Reshaping a minibinder against a Bacteroidota GrpB domain

The target is a GrpB domain from Bacteroidota, a predicted nucleotidyltransferase of the UPF0157 family. Its site spans helices, strands and loops, and mixes many charged side chains with a few hydrophobic ones. The binder is a 66-residue helical miniprotein.

Target sequence: MLILPYSPEWPSQFLLIGELLTTALGPAHLRIEHIGSTAVPGLAAKPIIDIDIVYAQDASLQAIIEALNSLGYFHNGDQGIPGREVFKRRKPSAGHPVLDQIQHHLYACPEGNPELRRHLLFRDYLRTNEEAREEYAQLKSSIATAAAQDRKQYAKLKEEGAREFVERVLAVAE

Starting binder sequence: MSVKEAFDIFDKFYDKYMADSDEDVDDIDDEDIEEIAYEISKEEGEEKAEAVFELMKDSFLKYRNY

At the outset, the binder's first helix lies against target K152 and K156. An acidic loop follows, meeting target K46, K88, H105 and R151. The end of the third helix runs past target E159 and R163, and the binder's terminal Y66 sits among target R118, H119, F122 and V166. All the structures here are predictions, and every verdict on binding is computed from them rather than measured. Each mutant is compared with the parent, meaning the best design so far.

D27→E, in the acidic loop, is predicted to bind better. The aspartate has only a backbone hydrogen bond to target K88, whereas the glutamate forms a salt bridge with target K46, packs against I48 and hydrogen-bonds to H105. The extra methylene probably gives the carboxylate the reach it needs. Nearby, binder D26 gives up its own bridge to K46, while binder D30 gains one to K88. This mutant becomes the parent.

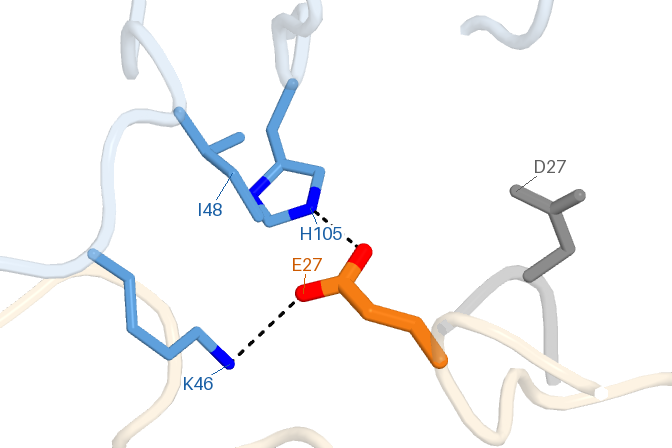
D27→E with target K46, I48 and H105, the old binder laid onto the new pose; in the close-ups the old side chain is gray, the new one orange and target residues blue. Throughout, dashed lines are the polar contacts of just the one model drawn; the text follows the consensus of the predictions, so the two can differ.

F60→A, in the third helix, is predicted to bind worse. The phenylalanine rests against target A155, and with alanine the model cannot place the binder reliably. That modest contact hardly explains the result, so the ring may also support the binder's own packing. The parent keeps F60.

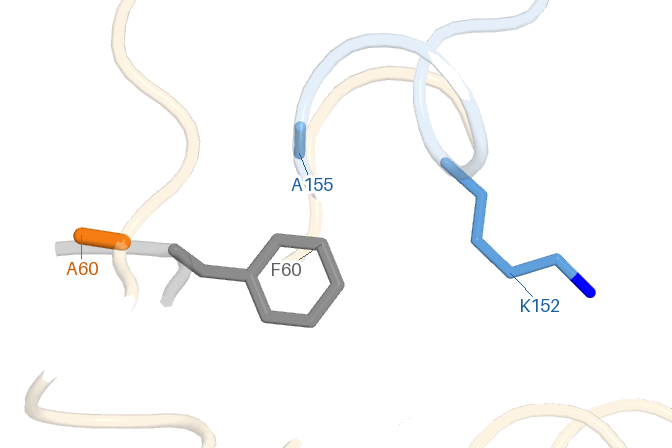
F60→A laid onto the parent's pose, with target K152 and A155.

Y66→M makes the binder less likely to bind, by the model. Methionine keeps the tyrosine's packing against target R118, H119, F122 and V166, but loses the hydrogen bonds to E115 and R118 and a backbone hydrogen bond to K158. The pose shifts, and binder E27 lets go of target K46 and I48. A flexible hydrophobic chain seems only a partial substitute for the phenolic ring, and the swap is dropped.

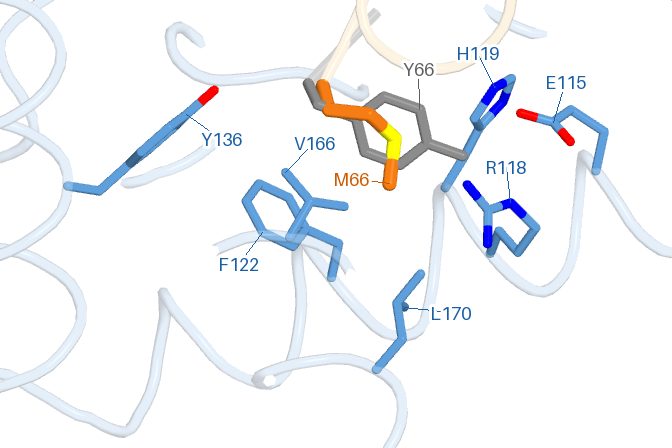
Y66→M among target E115, R118, H119, F122 and V166.

With Y66→A, the prediction is for much weaker binding. No dependable pose emerges, so there are no new contacts to read. A methyl group cannot span the surface from target R118 to V166 as tyrosine does, and the larger penalty than with methionine suggests that filling this pocket matters. Tyrosine stays.

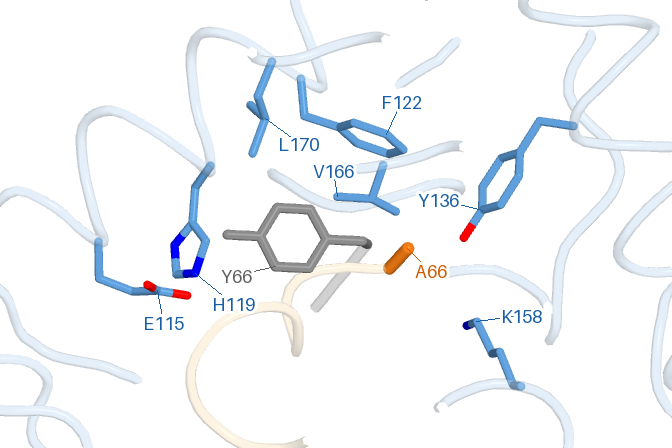
Y66→A with target H119, F122, Y136 and V166.

D30→I, in the second helix, is predicted to be advantageous. The aspartate hydrogen-bonds to target N76 and Q79, packs against Q79 and pairs with K88. Isoleucine touches only Q79, through packing and a backbone hydrogen bond. The pose moves as well, taking binder Y14 from packing on target K152 to packing on K156, with a hydrogen bond to the K152 backbone. A nonpolar side chain may be cheaper to bury against Q79 than a carboxylate, though the benefit could also come from the repositioning. I30 joins E27 in the parent.

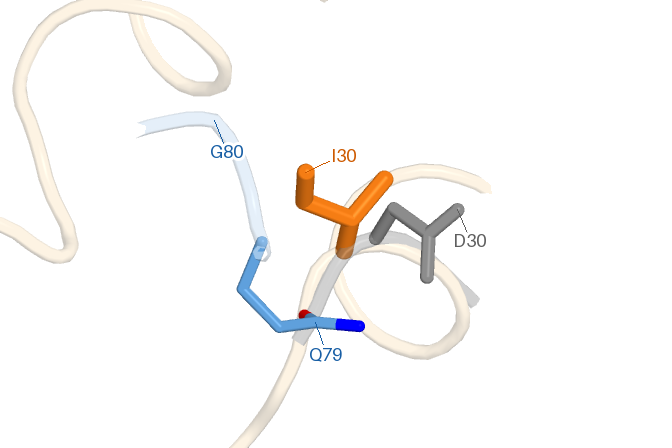
D30→I with target Q79 and G80, the old binder laid onto the new pose.

D29→F, one residue earlier in the loop, is predicted to be severely damaging. The aspartate packs against target Q79, and the phenylalanine mutant has no trustworthy pose. The lost contact alone says little about why. Perhaps the loop needs a small, polar residue here, or an acid near target K88, with which D29 pairs in the starting design. D29 is retained.

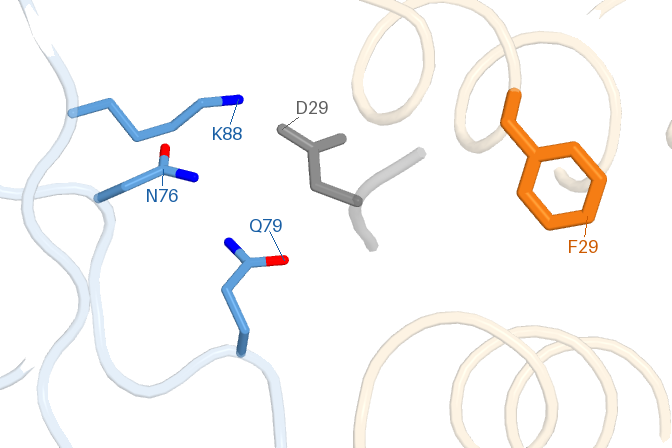
D29→F laid onto the parent's pose, with target N76, Q79 and K88.

The double mutant F7→L + Y63→F is predicted to bind more weakly. In the first helix, F7 has no consistent target contact in this parent, while leucine packs against target K156 and E160. In the third, phenylalanine keeps Y63's packing on target E159, R163 and V166 but loses the hydrogen bonds to E167 and, through the backbone, E159. Binder Y14, D15 and M18 also lose contacts around target K152 and Q153. The cost cannot be assigned to either swap, and the pair is set aside.

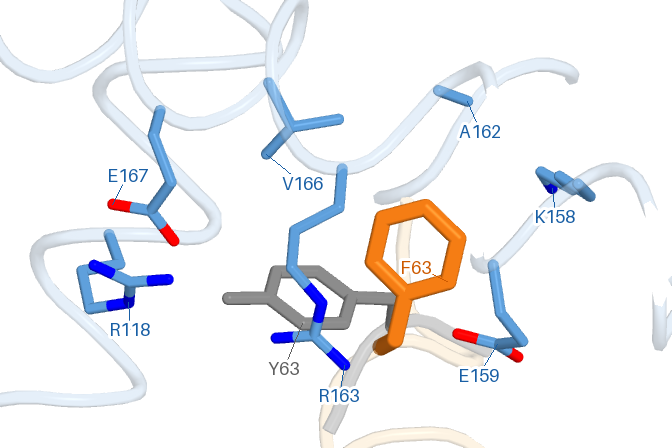
Y63→F, from F7→L + Y63→F, with target E159, R163, V166 and E167.

D11→F + Y63→F is predicted to bind more tightly. In the first helix, position 11 trades its salt bridge and packing with target K156 for packing against K152. F63 again lacks the tyrosine's hydrogen bonds, but now adds target K158 and A162 to its packing on E159, R163 and V166. The pose shifts, bringing binder V3 onto target E159 and binder K4 onto K156 and E160. Both rings plausibly profit from the aliphatic stems of charged target residues. Y63→F has now appeared with opposite outcomes, so its partner swap matters, and the credit goes to the pair. Both are carried forward.

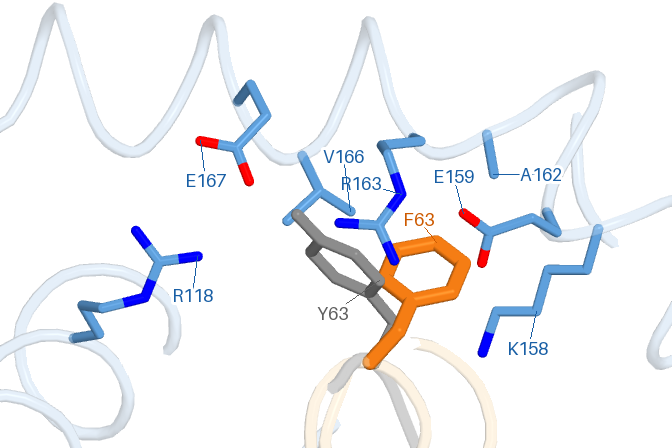
Y63→F, from D11→F + Y63→F, with target K158, E159, A162, R163 and V166.

For F60→Y, the model predicts far worse binding. F60 only grazes target A155 in this parent, and tyrosine actually packs against it. Yet in the acidic loop, binder D26 loses target I48 and H105, and binder E27 loses H105 while gaining K88. The local contact does not account for the drop; the hydroxyl may be hard to accommodate in a position suited to nonpolar groups. The parent is unchanged.

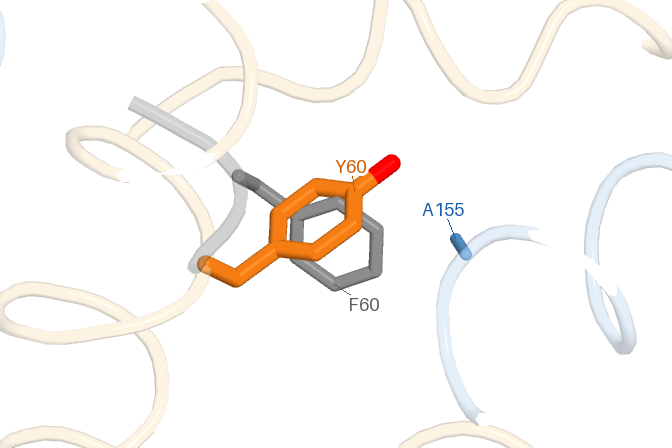
F60→Y beside target A155.

F63→V is much less likely to bind, by the model. Valine still touches target K158 and R163 but no longer packs against E159, A162 or V166, and binder D58 loses its salt bridge to R163. Hydrophobicity alone seems insufficient: the short, branched side chain cannot cover the target helix as a ring does, and it is also a poorer helix former. F63 stays.

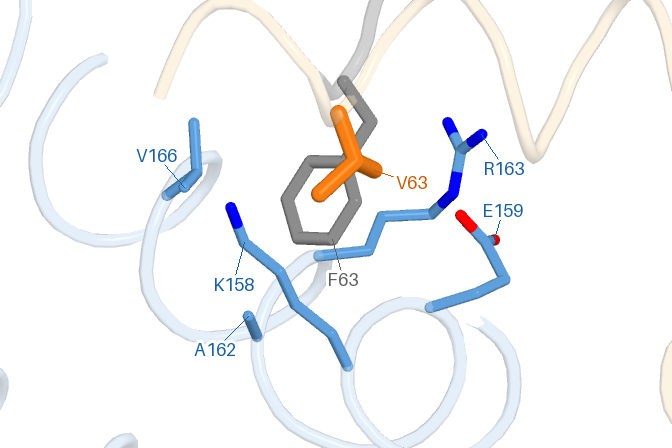
F63→V against target K158, E159, A162, R163 and V166.

F11→D + I30→D, which restores both original aspartates, is predicted to bind far more weakly. D11 packs against target K152 and even adds a salt bridge to it. D30 still packs against target Q79 but lacks the isoleucine's backbone hydrogen bond. Binder E31 also loses its hydrogen bond to Q79, and binder K4 leaves target K156 and E160. The swaps cannot be separated here, but the result agrees with the earlier gains from nonpolar residues, and the parent keeps both F11 and I30.

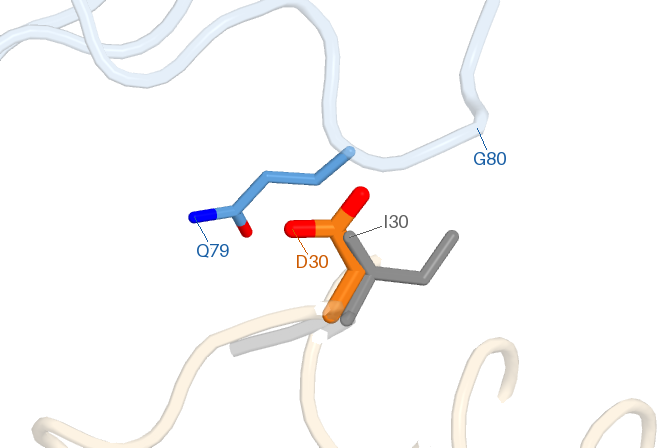
I30→D, from F11→D + I30→D, with target Q79 and G80.

Y14→E + Y66→Q is predicted to be highly damaging. In the first helix, glutamate replaces the tyrosine's packing on target K152 with a salt bridge. At the terminus, Y66 in this parent packs against target R118, F122, V166 and L170; glutamine keeps F122 and V166 but loses R118, L170 and the backbone hydrogen bond to K158. The thinner packing fits the other results at position 66, although Y14→E may share the blame. Neither swap is kept.

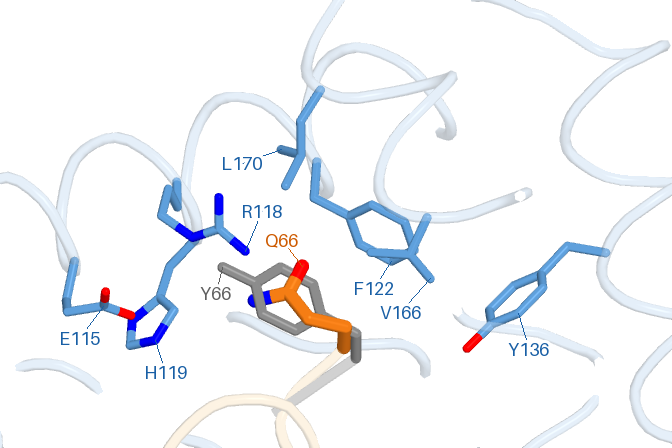
Y66→Q, from Y14→E + Y66→Q, with target R118, F122, V166 and L170.

On its own, Y66→E is predicted to bind much worse. Glutamate pairs with target R118 and still touches F122 and V166, but it loses L170 and puts a negative charge near target E115. Binder K62 loses its salt bridge to E115 too. The new ion pair apparently cannot pay for the missing ring and the likely repulsion, so the tyrosine remains.

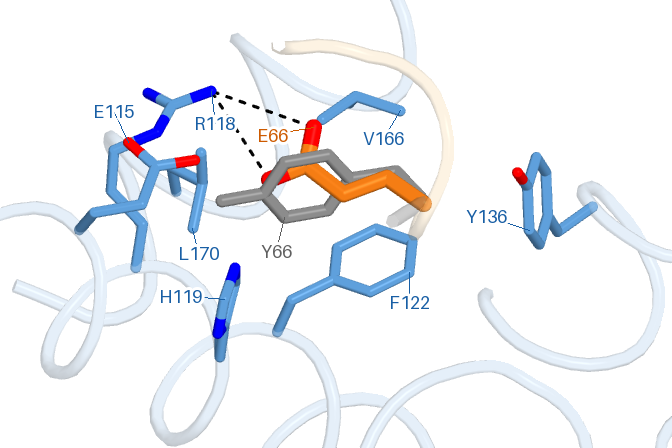
Y66→E among target E115, R118, F122, V166 and L170.

K4→S, near the start of the first helix, is more likely to bind, by the model. The lysine packs against target K156 and E160 without forming a salt bridge. Serine keeps the packing on E160, adds a hydrogen bond to it and no longer touches K156, with no other contacts changing. A short hydrogen-bonding group probably suits this spot better than a long cation lying against another lysine. This is the new parent.

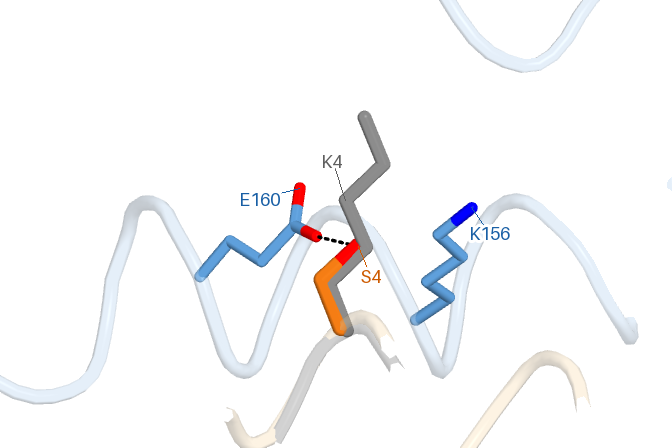
K4→S with target K156 and E160.

F60→L is predicted to be tolerated, with essentially no change. Like phenylalanine, leucine only brushes target A155. The acidic loop exchanges some contacts, with binder E27 gaining a salt bridge to target K88 as binder D29 loses one. Position 60 seems to need nonpolar bulk more than an aromatic ring. With no gain, the parent keeps F60.

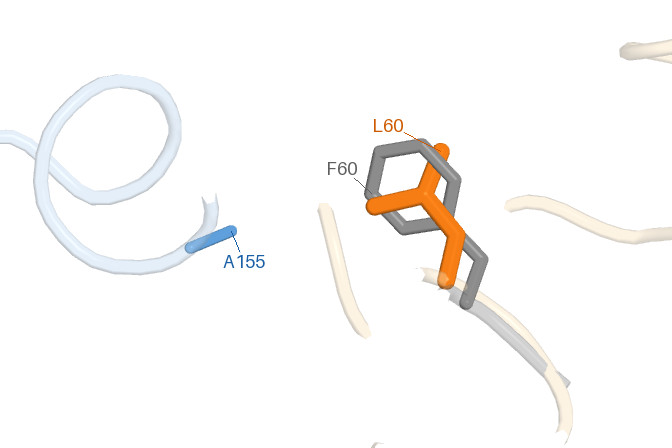
F60→L beside target A155.

With F60→S, predicted binding is weaker. Serine makes only glancing contact with target E159, while its binder neighbours lose ground: L61 its backbone hydrogen bond to target R84, and K62 its packing on target I81. Taken with alanine, tyrosine and leucine, this suggests that a sizeable, fully nonpolar side chain helps seat the third helix, despite touching little of the target itself. The swap is not kept.

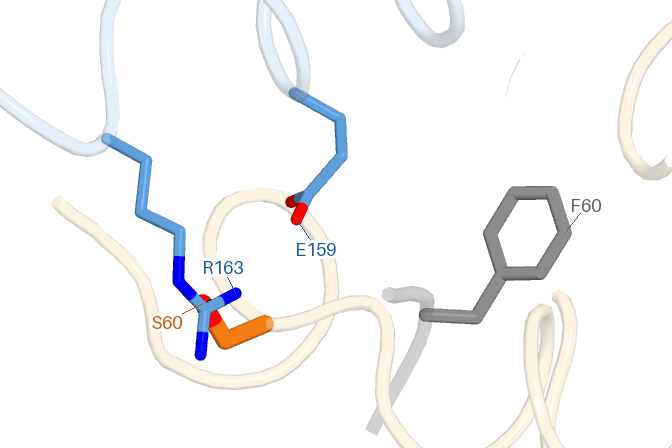
F60→S with target E159 and R163, the old binder laid onto the new pose.

The best design overall carries K4→S + D11→F + D27→E + D30→I + Y63→F. It is predicted to bind far better than the starting binder, and its interface is modelled with confidence.

Final binder sequence: MSVSEAFDIFFKFYDKYMADSDEDVDEIDIEDIEEIAYEISKEEGEEKAEAVFELMKDSFLKFRNY

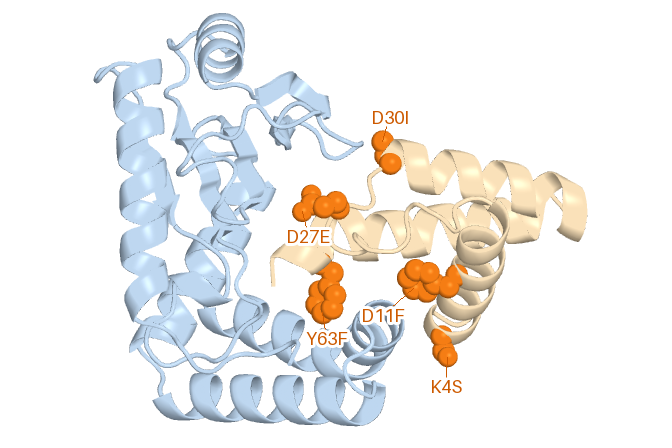
The whole final complex, with the target pale blue, the binder pale orange and the side chains that differ from the start as orange spheres.

For this target, the predictions favor aromatic rings at the binder's C-terminal end: tyrosine at 66 against target R118, F122, V166 and L170, and phenylalanine at 63 along target K158 to V166. Behind them, position 60 does best with phenylalanine or leucine. On the first helix, they favor serine at 4 facing target E160 and, on evidence from paired swaps only, rings at 11 and 14 against target K152. They also favor an acidic loop facing target K46, K88, H105 and R151, with glutamate at 27 and aspartate at 29, followed by isoleucine at 30 against target Q79.

The changes they disfavor are shrinking 63, replacing the tyrosine at 66, putting a small or hydroxyl-bearing residue at 60, and putting phenylalanine at 29. Charged as this site is, trading a well-packed ring for a salt bridge is a poor bargain in these models.